Target, a bacterial DUF29 domain-containing protein, numbered from 1 along the chain shown: MCGALSRTHDRKASMTEPSPYTQADRDRWRQLILAKGKEVADKLERVLNNKNVSLEEISLFKDDEPAETKEKRLRRFLDHLMARLRKVEDPRFGYDTERGAFLSVPELDEMPWIDVEP
Starting design, a nanobody, numbered the same way: QVQLQESGGGLVQAGGSLRLSCAASGQTGVVNAMGWFRQAPGKEREFVALISRSGSYTYYADSVQGRFTISRDNAETTVYLQMNSLKPEDTAVYYCAAGEYHWLIDAGYFDYWGQGTQVTVSS

Co-folded model of the target and the binder:
């Protein structure tokens, strides 16, 4: 083991693995995230106008906040989507740290906003 | 096409107030968000505030929260930025911007821009 001098490099090197995704994949995921954001933003506008909305799909968010209002949940989800859009071109996009591997293209096609990165 | 025209900039002492206006004209039916960005010399353009078409959703940068208020008139496509408790670090060119998504604050999502209006806050 000659890698003793590179302990810091080892942590960074694991995060520099080449992404398996094409630009067409990333463009598709960007559009899916934008479409989801429009749906969530429309729900938020309804909540702000005292209308009833379903938050069932929002329950897929990683962290549950049981006392959170509908408005706060929708705002938090929009913040999450915005962060995903900023990362969609990042080489680390889609890397699942618990699995130790990039998600498959079909997994991201189903839910490109999934919260798997650190 | 959408045209945006800012007004209301100027020189003011620290602690003072200014009100900026932005009038939108043209095909304004495609605009779902209007807002303000600012750019100080030597700095990147930064988000300040935005308001949705309905007026019910607003969002502010942390640096201006509680001091600035964005609003729009009920009948028209004019947006206002009331800037209170101004500080020298608020000195910048302020740009009105319009775009499709009222939940996105990155400048790249705003398709239409005004020419900018200078705000200078002296100490």
């Amino acid at each position: 083991m000659c890698g003793a001098l590179s302990r810091t490099h080892d942590r960074k090197a694991s995060m520099t693995e080449p992404s398996p995704y094409t630009q067409a994949d990333r463009d598709r995921w960007r559009q899916l995230i934008l479409a989801k954001g429009k749906e969530v933003a429309d729900k938020l506008e309804r909540v702000l106008n005292n209308k009833n909305v379903s938050l069932e799909e929002i329950s897929l968010f990683k962290d549950d906040e049981p006392a959170e209002t509908k408005e706060k949940r929708l705002r938090r989800f929009l913040d999450h989507l915005m962060a995903r859009l900023r990362k969609v071109e990042d080489p680390r996009f889609g890397y699942d740290t618990e699995r130790g591997a990039f998600l498959s293209v079909p997994e991201l096609d189903e839910m490109p906003w999934i919260d798997v990165e650190p | 096409q959408v045209q945006l025209q800012e007004s209301g900039g100027g020189l003011v002492q620290a602690g003072g107030s200014l009100r900026l206006s932005c009038a939108a004209s043209g095909q304004t039916g495609v605009v779902n968000a209007m807002g303000w960005f600012r750019q100080a010399p030597g700095k990147e353009r930064e988000f300040v505030a935005l308001i949705s078409r309905s007026g019910s959703y607003t969002y502010y940068a942390d640096s201006v929260q509680g001091r600035f208020t964005i609003s729009r008139d009920n009948a028209e496509t004019t947006v206002y930025l009331q800037m209170n408790s101004l500080k020298p670090e608020d000195t910048a060119v302020y740009y009105c911007a319009a775009g499709e998504y009222h939940w996105l604050i990155d400048a790249g999502y705003f398709d239409y821009w005004g020419q900018g209006t200078q705000v200078t806050v002296s100490s």

Every structure and every binding effect described here was computed, not measured in a laboratory.

## Variant 1: S52->H/S56->Y/Y57->W/Y109->L

Affinity class for S52->H/S56->Y/Y57->W/Y109->L: predicted to be severely compromised. In the starting design, binder residues S52 and S56, both in CDR2, hydrogen-bonded to target E45, and S56 also packed on target L48. Their neighbor Y57 lay against target L44, L48 and R75, while Y109 in CDR3 made only slight contact with L34 and L85. With all four substitutions in place, the model no longer gave a trustworthy placement on the target, so no new contacts could be read. Three of the four side chains grew, and crowding may have contributed, but this variant alone could not divide the blame. The starting design stayed the incumbent.

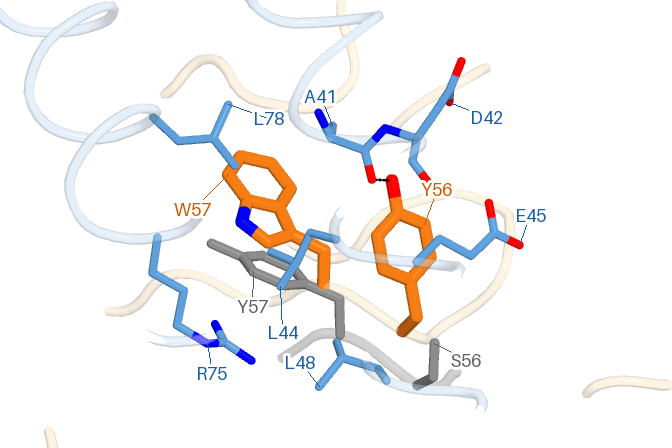
Y57->W and S56->Y in the binder, with the old side chains gray, the new ones orange, and target residues including L44, E45, L48 and R75 blue. Dashes in these pictures mark polar contacts in a single prediction; the discussion ignores those that don't recur across predictions.

## Variant 2: Y109->L

Swapping in Y109->L was predicted to leave the nanobody a much weaker binder of the target. This was one of the previous four substitutions, now made alone, and by itself it was enough for a large predicted loss. Y109 sits late in CDR3 and only grazed target L34 and L85. Leucine is also hydrophobic, but it lacks the ring and hydroxyl of tyrosine, and the complex again had no reliable modelled placement. Such light contacts do not explain so large an effect. The incumbent kept Y109.

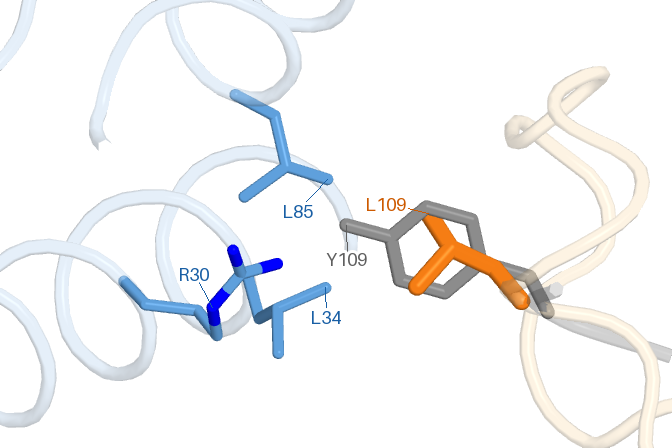
Y109->L in the binder, shown with target residues R30, L34 and L85.

## Variant 3: D106->W

D106->W in the binder: likely a far poorer binder than the incumbent, according to the prediction. D106 in CDR3 formed a salt bridge with target R86. Tryptophan carries no charge, so it could not replace that ion pair, and the modelled position of the binder became unreliable. The likeliest reason is the loss of a negative charge opposite the arginine, perhaps made worse by the bulk of the indole. D106 was retained.

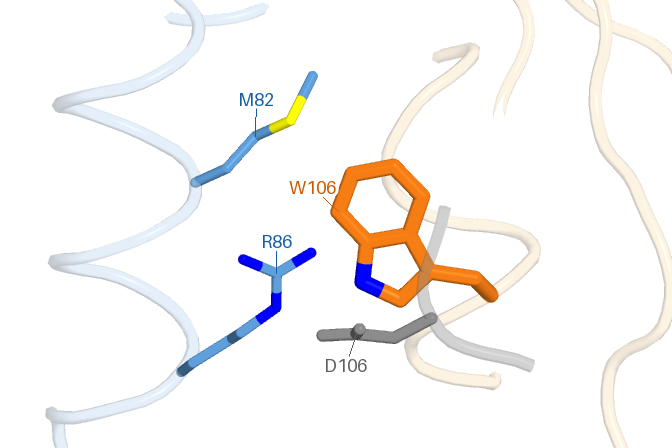
D106->W in the binder, shown with target residues M82 and R86.

## Variant 4: L104->T

Affinity class for L104->T: predicted to be strongly compromised. L104, in the middle of CDR3, packed on target M82 and L85, two hydrophobic side chains. Threonine is smaller and more polar, which probably suited that greasy surface less well. No dependable pose emerged, so the contacts of T104 itself remain unknown. The incumbent went forward with L104.

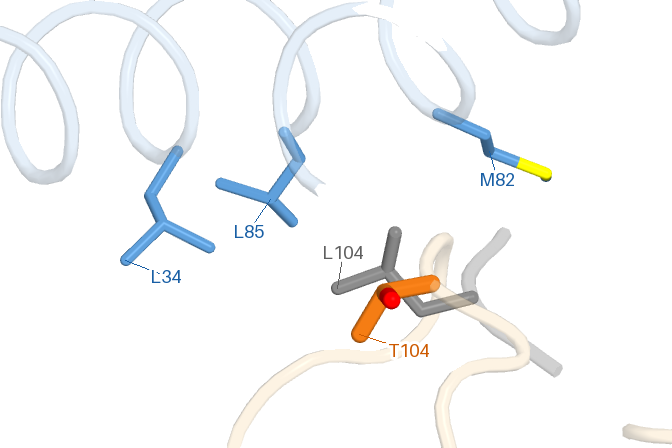
L104->T in the binder, shown with target residues L34, M82 and L85.

## Variant 5: W103->I

Swapping in W103->I was predicted to leave a much weaker binder of the target. W103 in CDR3 had the broadest hydrophobic contact of any binder residue, reaching target L34, G37, A41 and L78. Isoleucine is hydrophobic too, but it is much smaller and has no aromatic ring, so it probably could not cover the same surface. The model lost its confident placement of the binder here as well. W103 stayed in the incumbent.

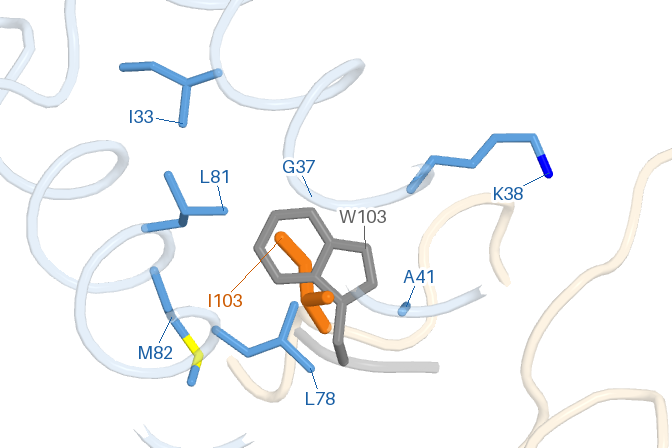
W103->I in the binder, shown with target residues including G37, A41, L78 and M82.

## Variant 6: Y57->R

Y57->R in the binder: likely a far poorer binder than the incumbent, as modelled. This time the complex could be read. Y57 in CDR2 had packed on target L44, L48 and R75; R57 kept only the contact with L44. A plausible reason is charge: the substitution brought a positive side chain to a spot where the tyrosine had been lying against the target's own arginine, R75. Y57 remained in place.

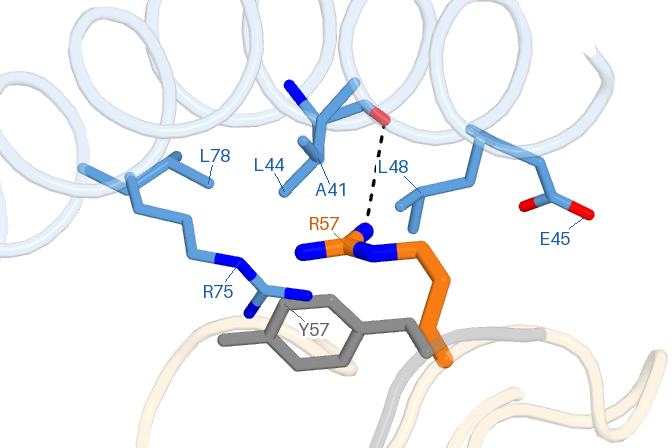
Y57->R in the binder, shown with target residues including L44, E45, L48 and R75.

## Variant 7: S52->P/Y57->P/D106->E/Y109->K

Affinity class for S52->P/Y57->P/D106->E/Y109->K: predicted to be heavily compromised. P52 lost the hydrogen bond that S52 had made to target E45, and the unchanged S56 lost its own bond to the same residue. P57 packed on L44 and E45 but no longer on L48 or R75. E106 preserved the salt bridge with R86, as its matching charge would suggest, while K109 had no lasting contact. Elsewhere, Y59 gained packing on L78 and W103 on M82, but L104 let go of M82. The weakened polar link to E45 may have mattered, though the four substitutions cannot be separated. None was carried forward.

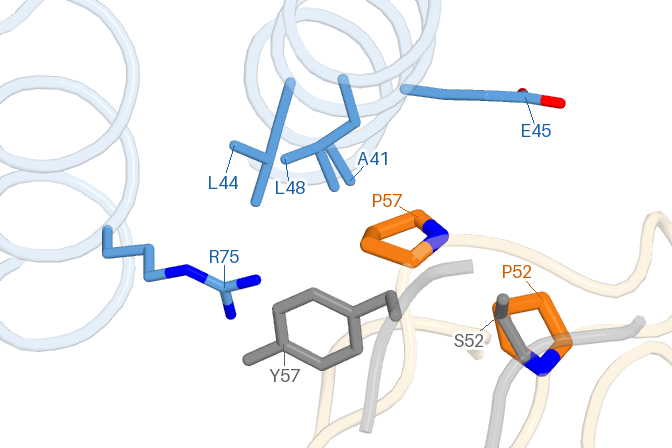
Y57->P and S52->P in the binder, shown with target residues L44, E45, L48 and R75.

## Variant 8: H102->N

Swapping in H102->N was predicted to leave a plainly stronger binder of the target. H102 in CDR3 had both hydrogen-bonded to and packed on target E45. N102 gave up that hydrogen bond and only brushed A41 and E45, so the gain did not come from a better contact at position 102 itself. The neighboring W103, however, picked up packing on M82, and this extra hydrophobic contact may have more than repaid the loss. N102 was carried forward in a new incumbent.

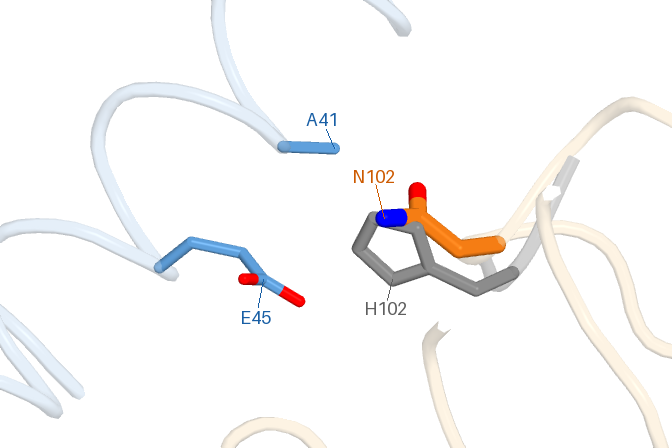
H102->N in the binder, shown with target residues A41 and E45.

## Variant 9: S56->L

S56->L in the binder: likely on par with the incumbent, by prediction. In the N102 background, S56 in CDR2 hydrogen-bonded to target E45 and N49. L56 made neither bond and instead packed on L48 and N49. The exchange of polar contacts for hydrophobic ones probably came out roughly even. The incumbent kept S56.

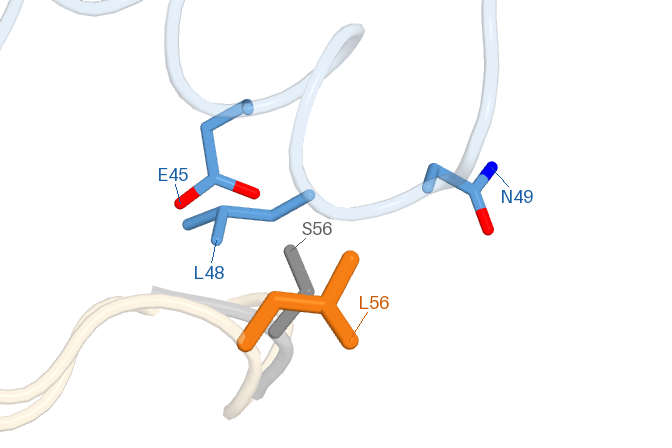
S56->L in the binder, shown with target residues E45, L48 and N49.

## Variant 10: Y59->V

Affinity class for Y59->V: predicted to be unaltered. Y59, at the end of the CDR2 contact region, only skimmed target R75 and D79. The smaller V59 had no lasting contact with the target at all. Since there was little contact to lose, a neutral result is unsurprising. Y59 was kept.

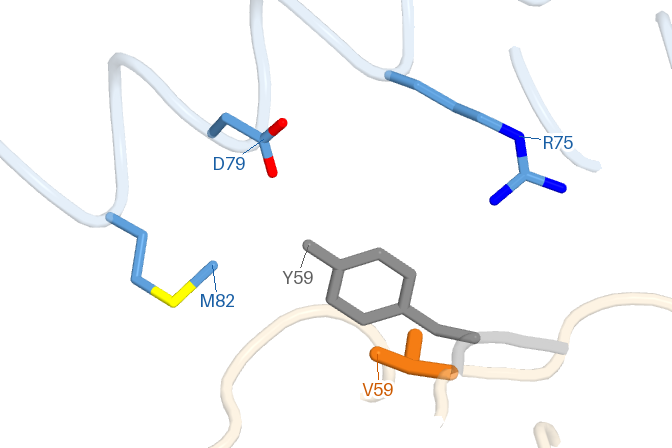
Y59->V in the binder, shown with target residues R75, D79 and M82.

## Variant 11: G99->S

Swapping in G99->S was predicted to leave an equally good binder of the target. G99 lies near the start of CDR3 and did not touch the target, and neither did S99. The one recorded change was at L104, which lost its packing on M82, with no visible cost to the predicted affinity. Serine adds only a small side chain, which the loop probably accommodated. The incumbent retained G99.

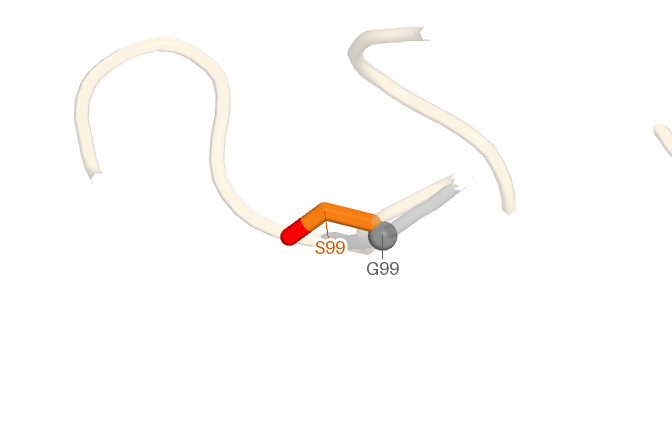
G99->S in the binder, with no target residue close enough to be drawn.

## Variant 12: Y101->S

Y101->S in the binder: likely a poorer binder than the incumbent, as computed. Y101 in CDR3 packed on target L34, while S101 had no steady contact. N102 gained a hydrogen bond to D42 and Y109 gained packing on L85, but W103 lost L85 and L104 lost M82. The small, polar serine probably could not replace the tyrosine's hydrophobic contact with L34. Y101 stayed.

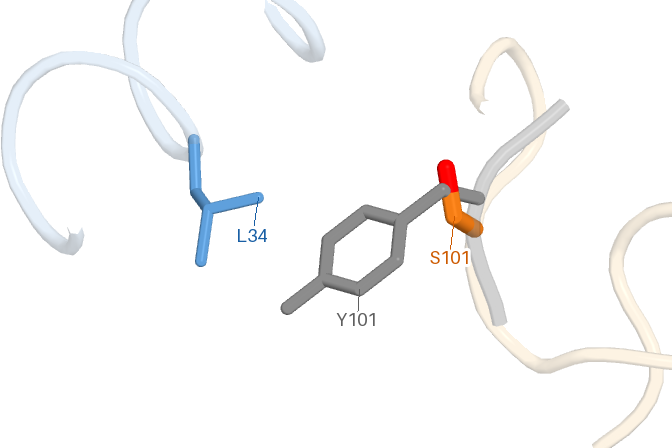
Y101->S in the binder, shown with target residue L34.

## Variant 13: Y57->M

Affinity class for Y57->M: predicted to be improved. Y57 packed on target L44, L48 and R75; M57 packed on L44 and E45 instead. It thus made fewer contacts than the tyrosine, and the contact list does not account for the gain. Compared with R57, which had also kept L44, methionine brought no positive charge near R75, which may be why it fared so differently. M57 joined N102 in the new incumbent.

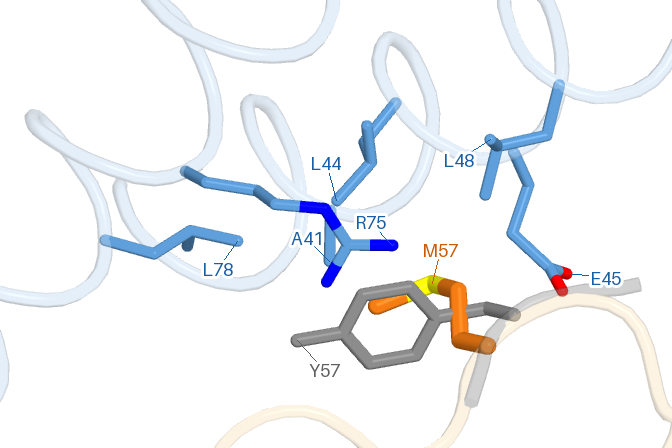
Y57->M in the binder, shown with target residues including L44, E45, L48 and R75.

## Variant 14: S56->L

Swapping in S56->L, now beside M57, was predicted to leave an equally good binder of the target. S56 hydrogen-bonded to target E45 in this background; L56 lost that bond and packed on L48 and N49. As before the methionine arrived, hydrophobic contact seems to have offset the missing polar one. The incumbent still carried S56.

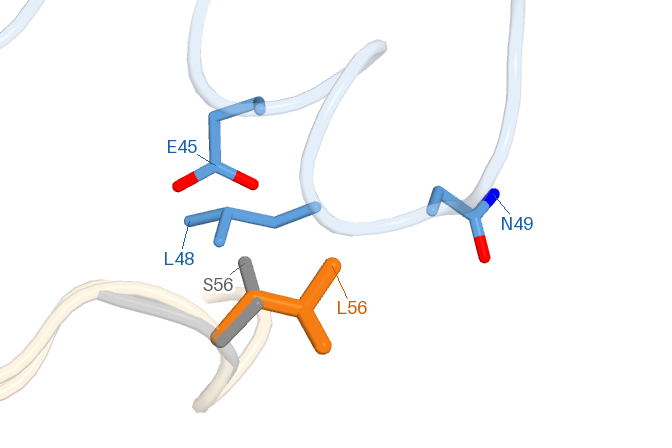
S56->L in the binder carrying M57, shown with target residues E45, L48 and N49.

## Variant 15: S54->L/S56->D/Y59->N/Y101->R

S54->L/S56->D/Y59->N/Y101->R in the binder: likely a far poorer binder than the incumbent, according to the model. S54 and S56 had each hydrogen-bonded to target E45, Y59 had lightly touched R75 and L78, and Y101 had packed on L34. The new complex had no trustworthy pose, so the replacements' contacts are unknown. Aspartate near the like-charged E45 and arginine near the hydrophobic L34 are both plausible liabilities, but the effects cannot be apportioned. All four substitutions were dropped.

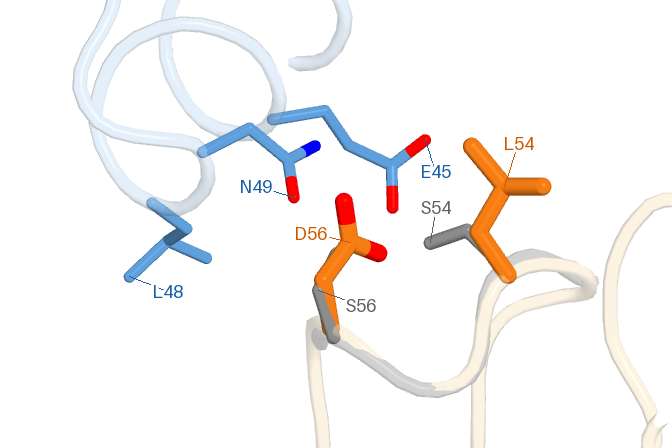
S56->D and S54->L, with the variant laid onto the earlier design's pose, shown with target residues E45, L48 and N49.

## Variant 16: S52->R/Y59->I/L104->V/Y109->I

Affinity class for S52->R/Y59->I/L104->V/Y109->I: predicted to be compromised. R52 looked productive: it formed salt bridges with target D42 and E45, packed on E45 and hydrogen-bonded to the backbone of A41. V104 kept the packing on M82 and L85. I59 and I109 made only slight contacts, with R75 and R30 respectively, and I109 no longer reached L34 or L85. Around them, M57 shifted its contacts to include A41 and L48, S54 lost its bond to E45, and W103 lost A41. The new charge pairs evidently did not outweigh the other changes, whichever of those mattered most. The incumbent was unchanged.

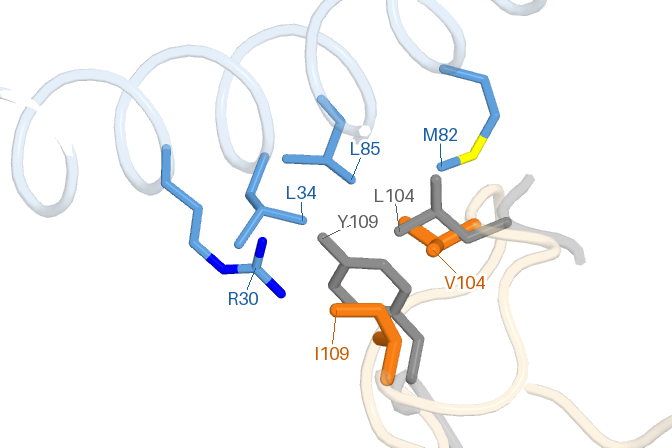
L104->V and Y109->I in the binder, shown with target residues R30, L34, M82 and L85.

## Variant 17: V30->G/S56->L/M57->I/G99->S

Swapping in V30->G/S56->L/M57->I/G99->S was predicted to leave a plainly stronger binder of the target. Position 30, in CDR1, and position 99 touched nothing on the target before or after. L56 exchanged the hydrogen bond to E45 for packing on L48, and I57 held the same contacts with L44 and E45 that M57 had made. Y59 gained packing on M82, and D106 added packing on R86. Those added contacts may have helped. S56->L and G99->S had each looked neutral alone in earlier backgrounds, whereas V30->G and M57->I were never isolated, so the gain belongs to the set. All four were carried forward.

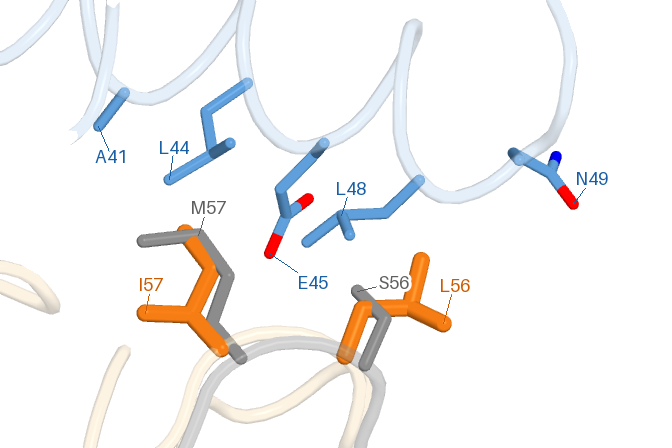
M57->I and S56->L in the binder, shown with target residues including L44, E45, L48 and N49.

## Variant 18: M34->T

M34->T in the binder: likely on par with the incumbent, by prediction. M34, assigned to CDR1, had no steady contact with the target, and T34 had none either. With no interface contact at stake, the neutral result is easy to accept. M34 was kept.

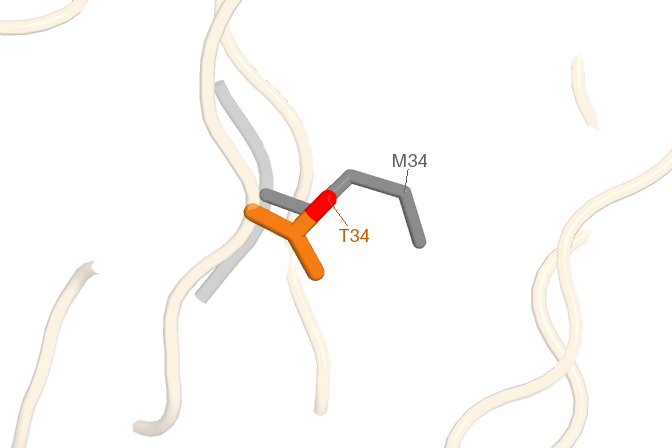
M34->T in the binder, with no target residue close enough to be drawn.

## The final design

The overall best was the variant combining V30->G, S56->L, Y57->I, G99->S and H102->N relative to the start. It was predicted to be a far better binder than the starting design, with a confidently modelled interface.

Final design: QVQLQESGGGLVQAGGSLRLSCAASGQTGGVNAMGWFRQAPGKEREFVALISRSGLITYYADSVQGRFTISRDNAETTVYLQMNSLKPEDTAVYYCAASEYNWLIDAGYFDYWGQGTQVTVSS

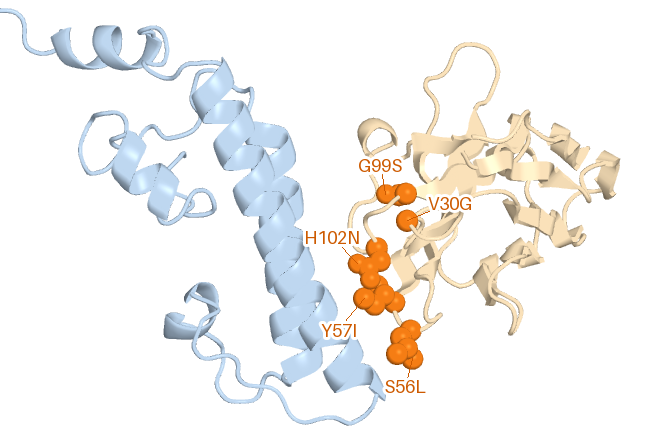
The whole final complex, with the target pale blue, the binder pale orange, and the side chains that differ from the start shown as orange spheres.

## What this target wants from a binder

The predictions favor a hydrophobic CDR3 core. Position 103 calls for a large aromatic: tryptophan spanned L34, G37, A41 and L78, and isoleucine was a poor substitute. Position 104 needs a hydrophobic side chain for M82 and L85; threonine failed, while valine kept both contacts within a losing group. Tyrosine at 101 suits L34 better than serine. Position 106 should stay acidic to pair with R86. Aspartate is the safer choice, since glutamate kept the salt bridge but was tried only in a losing group. Tyrosine at 109 is best left alone, even though its light contacts do not show why.

In CDR2, position 57 favors an uncharged, hydrophobic side chain against L44. Methionine improved on tyrosine, isoleucine worked as part of a winning set, and arginine did badly. Serines at 52 and 54 offer hydrogen bonds to E45; their replacements appeared only in losing groups, so the case for keeping them is suggestive. Position 56 accepts either serine or leucine. At 102, asparagine was favored over histidine despite making less contact.

Positions 34, 59 and 99 each tolerated a single substitution, so they look like places for secondary adjustments. The main things to avoid are shrinking or adding polarity to the CDR3 core, removing the negative charge facing R86, and putting a positive charge at 57. New salt bridges, such as those of arginine at 52, should not be assumed to pay for disturbances elsewhere.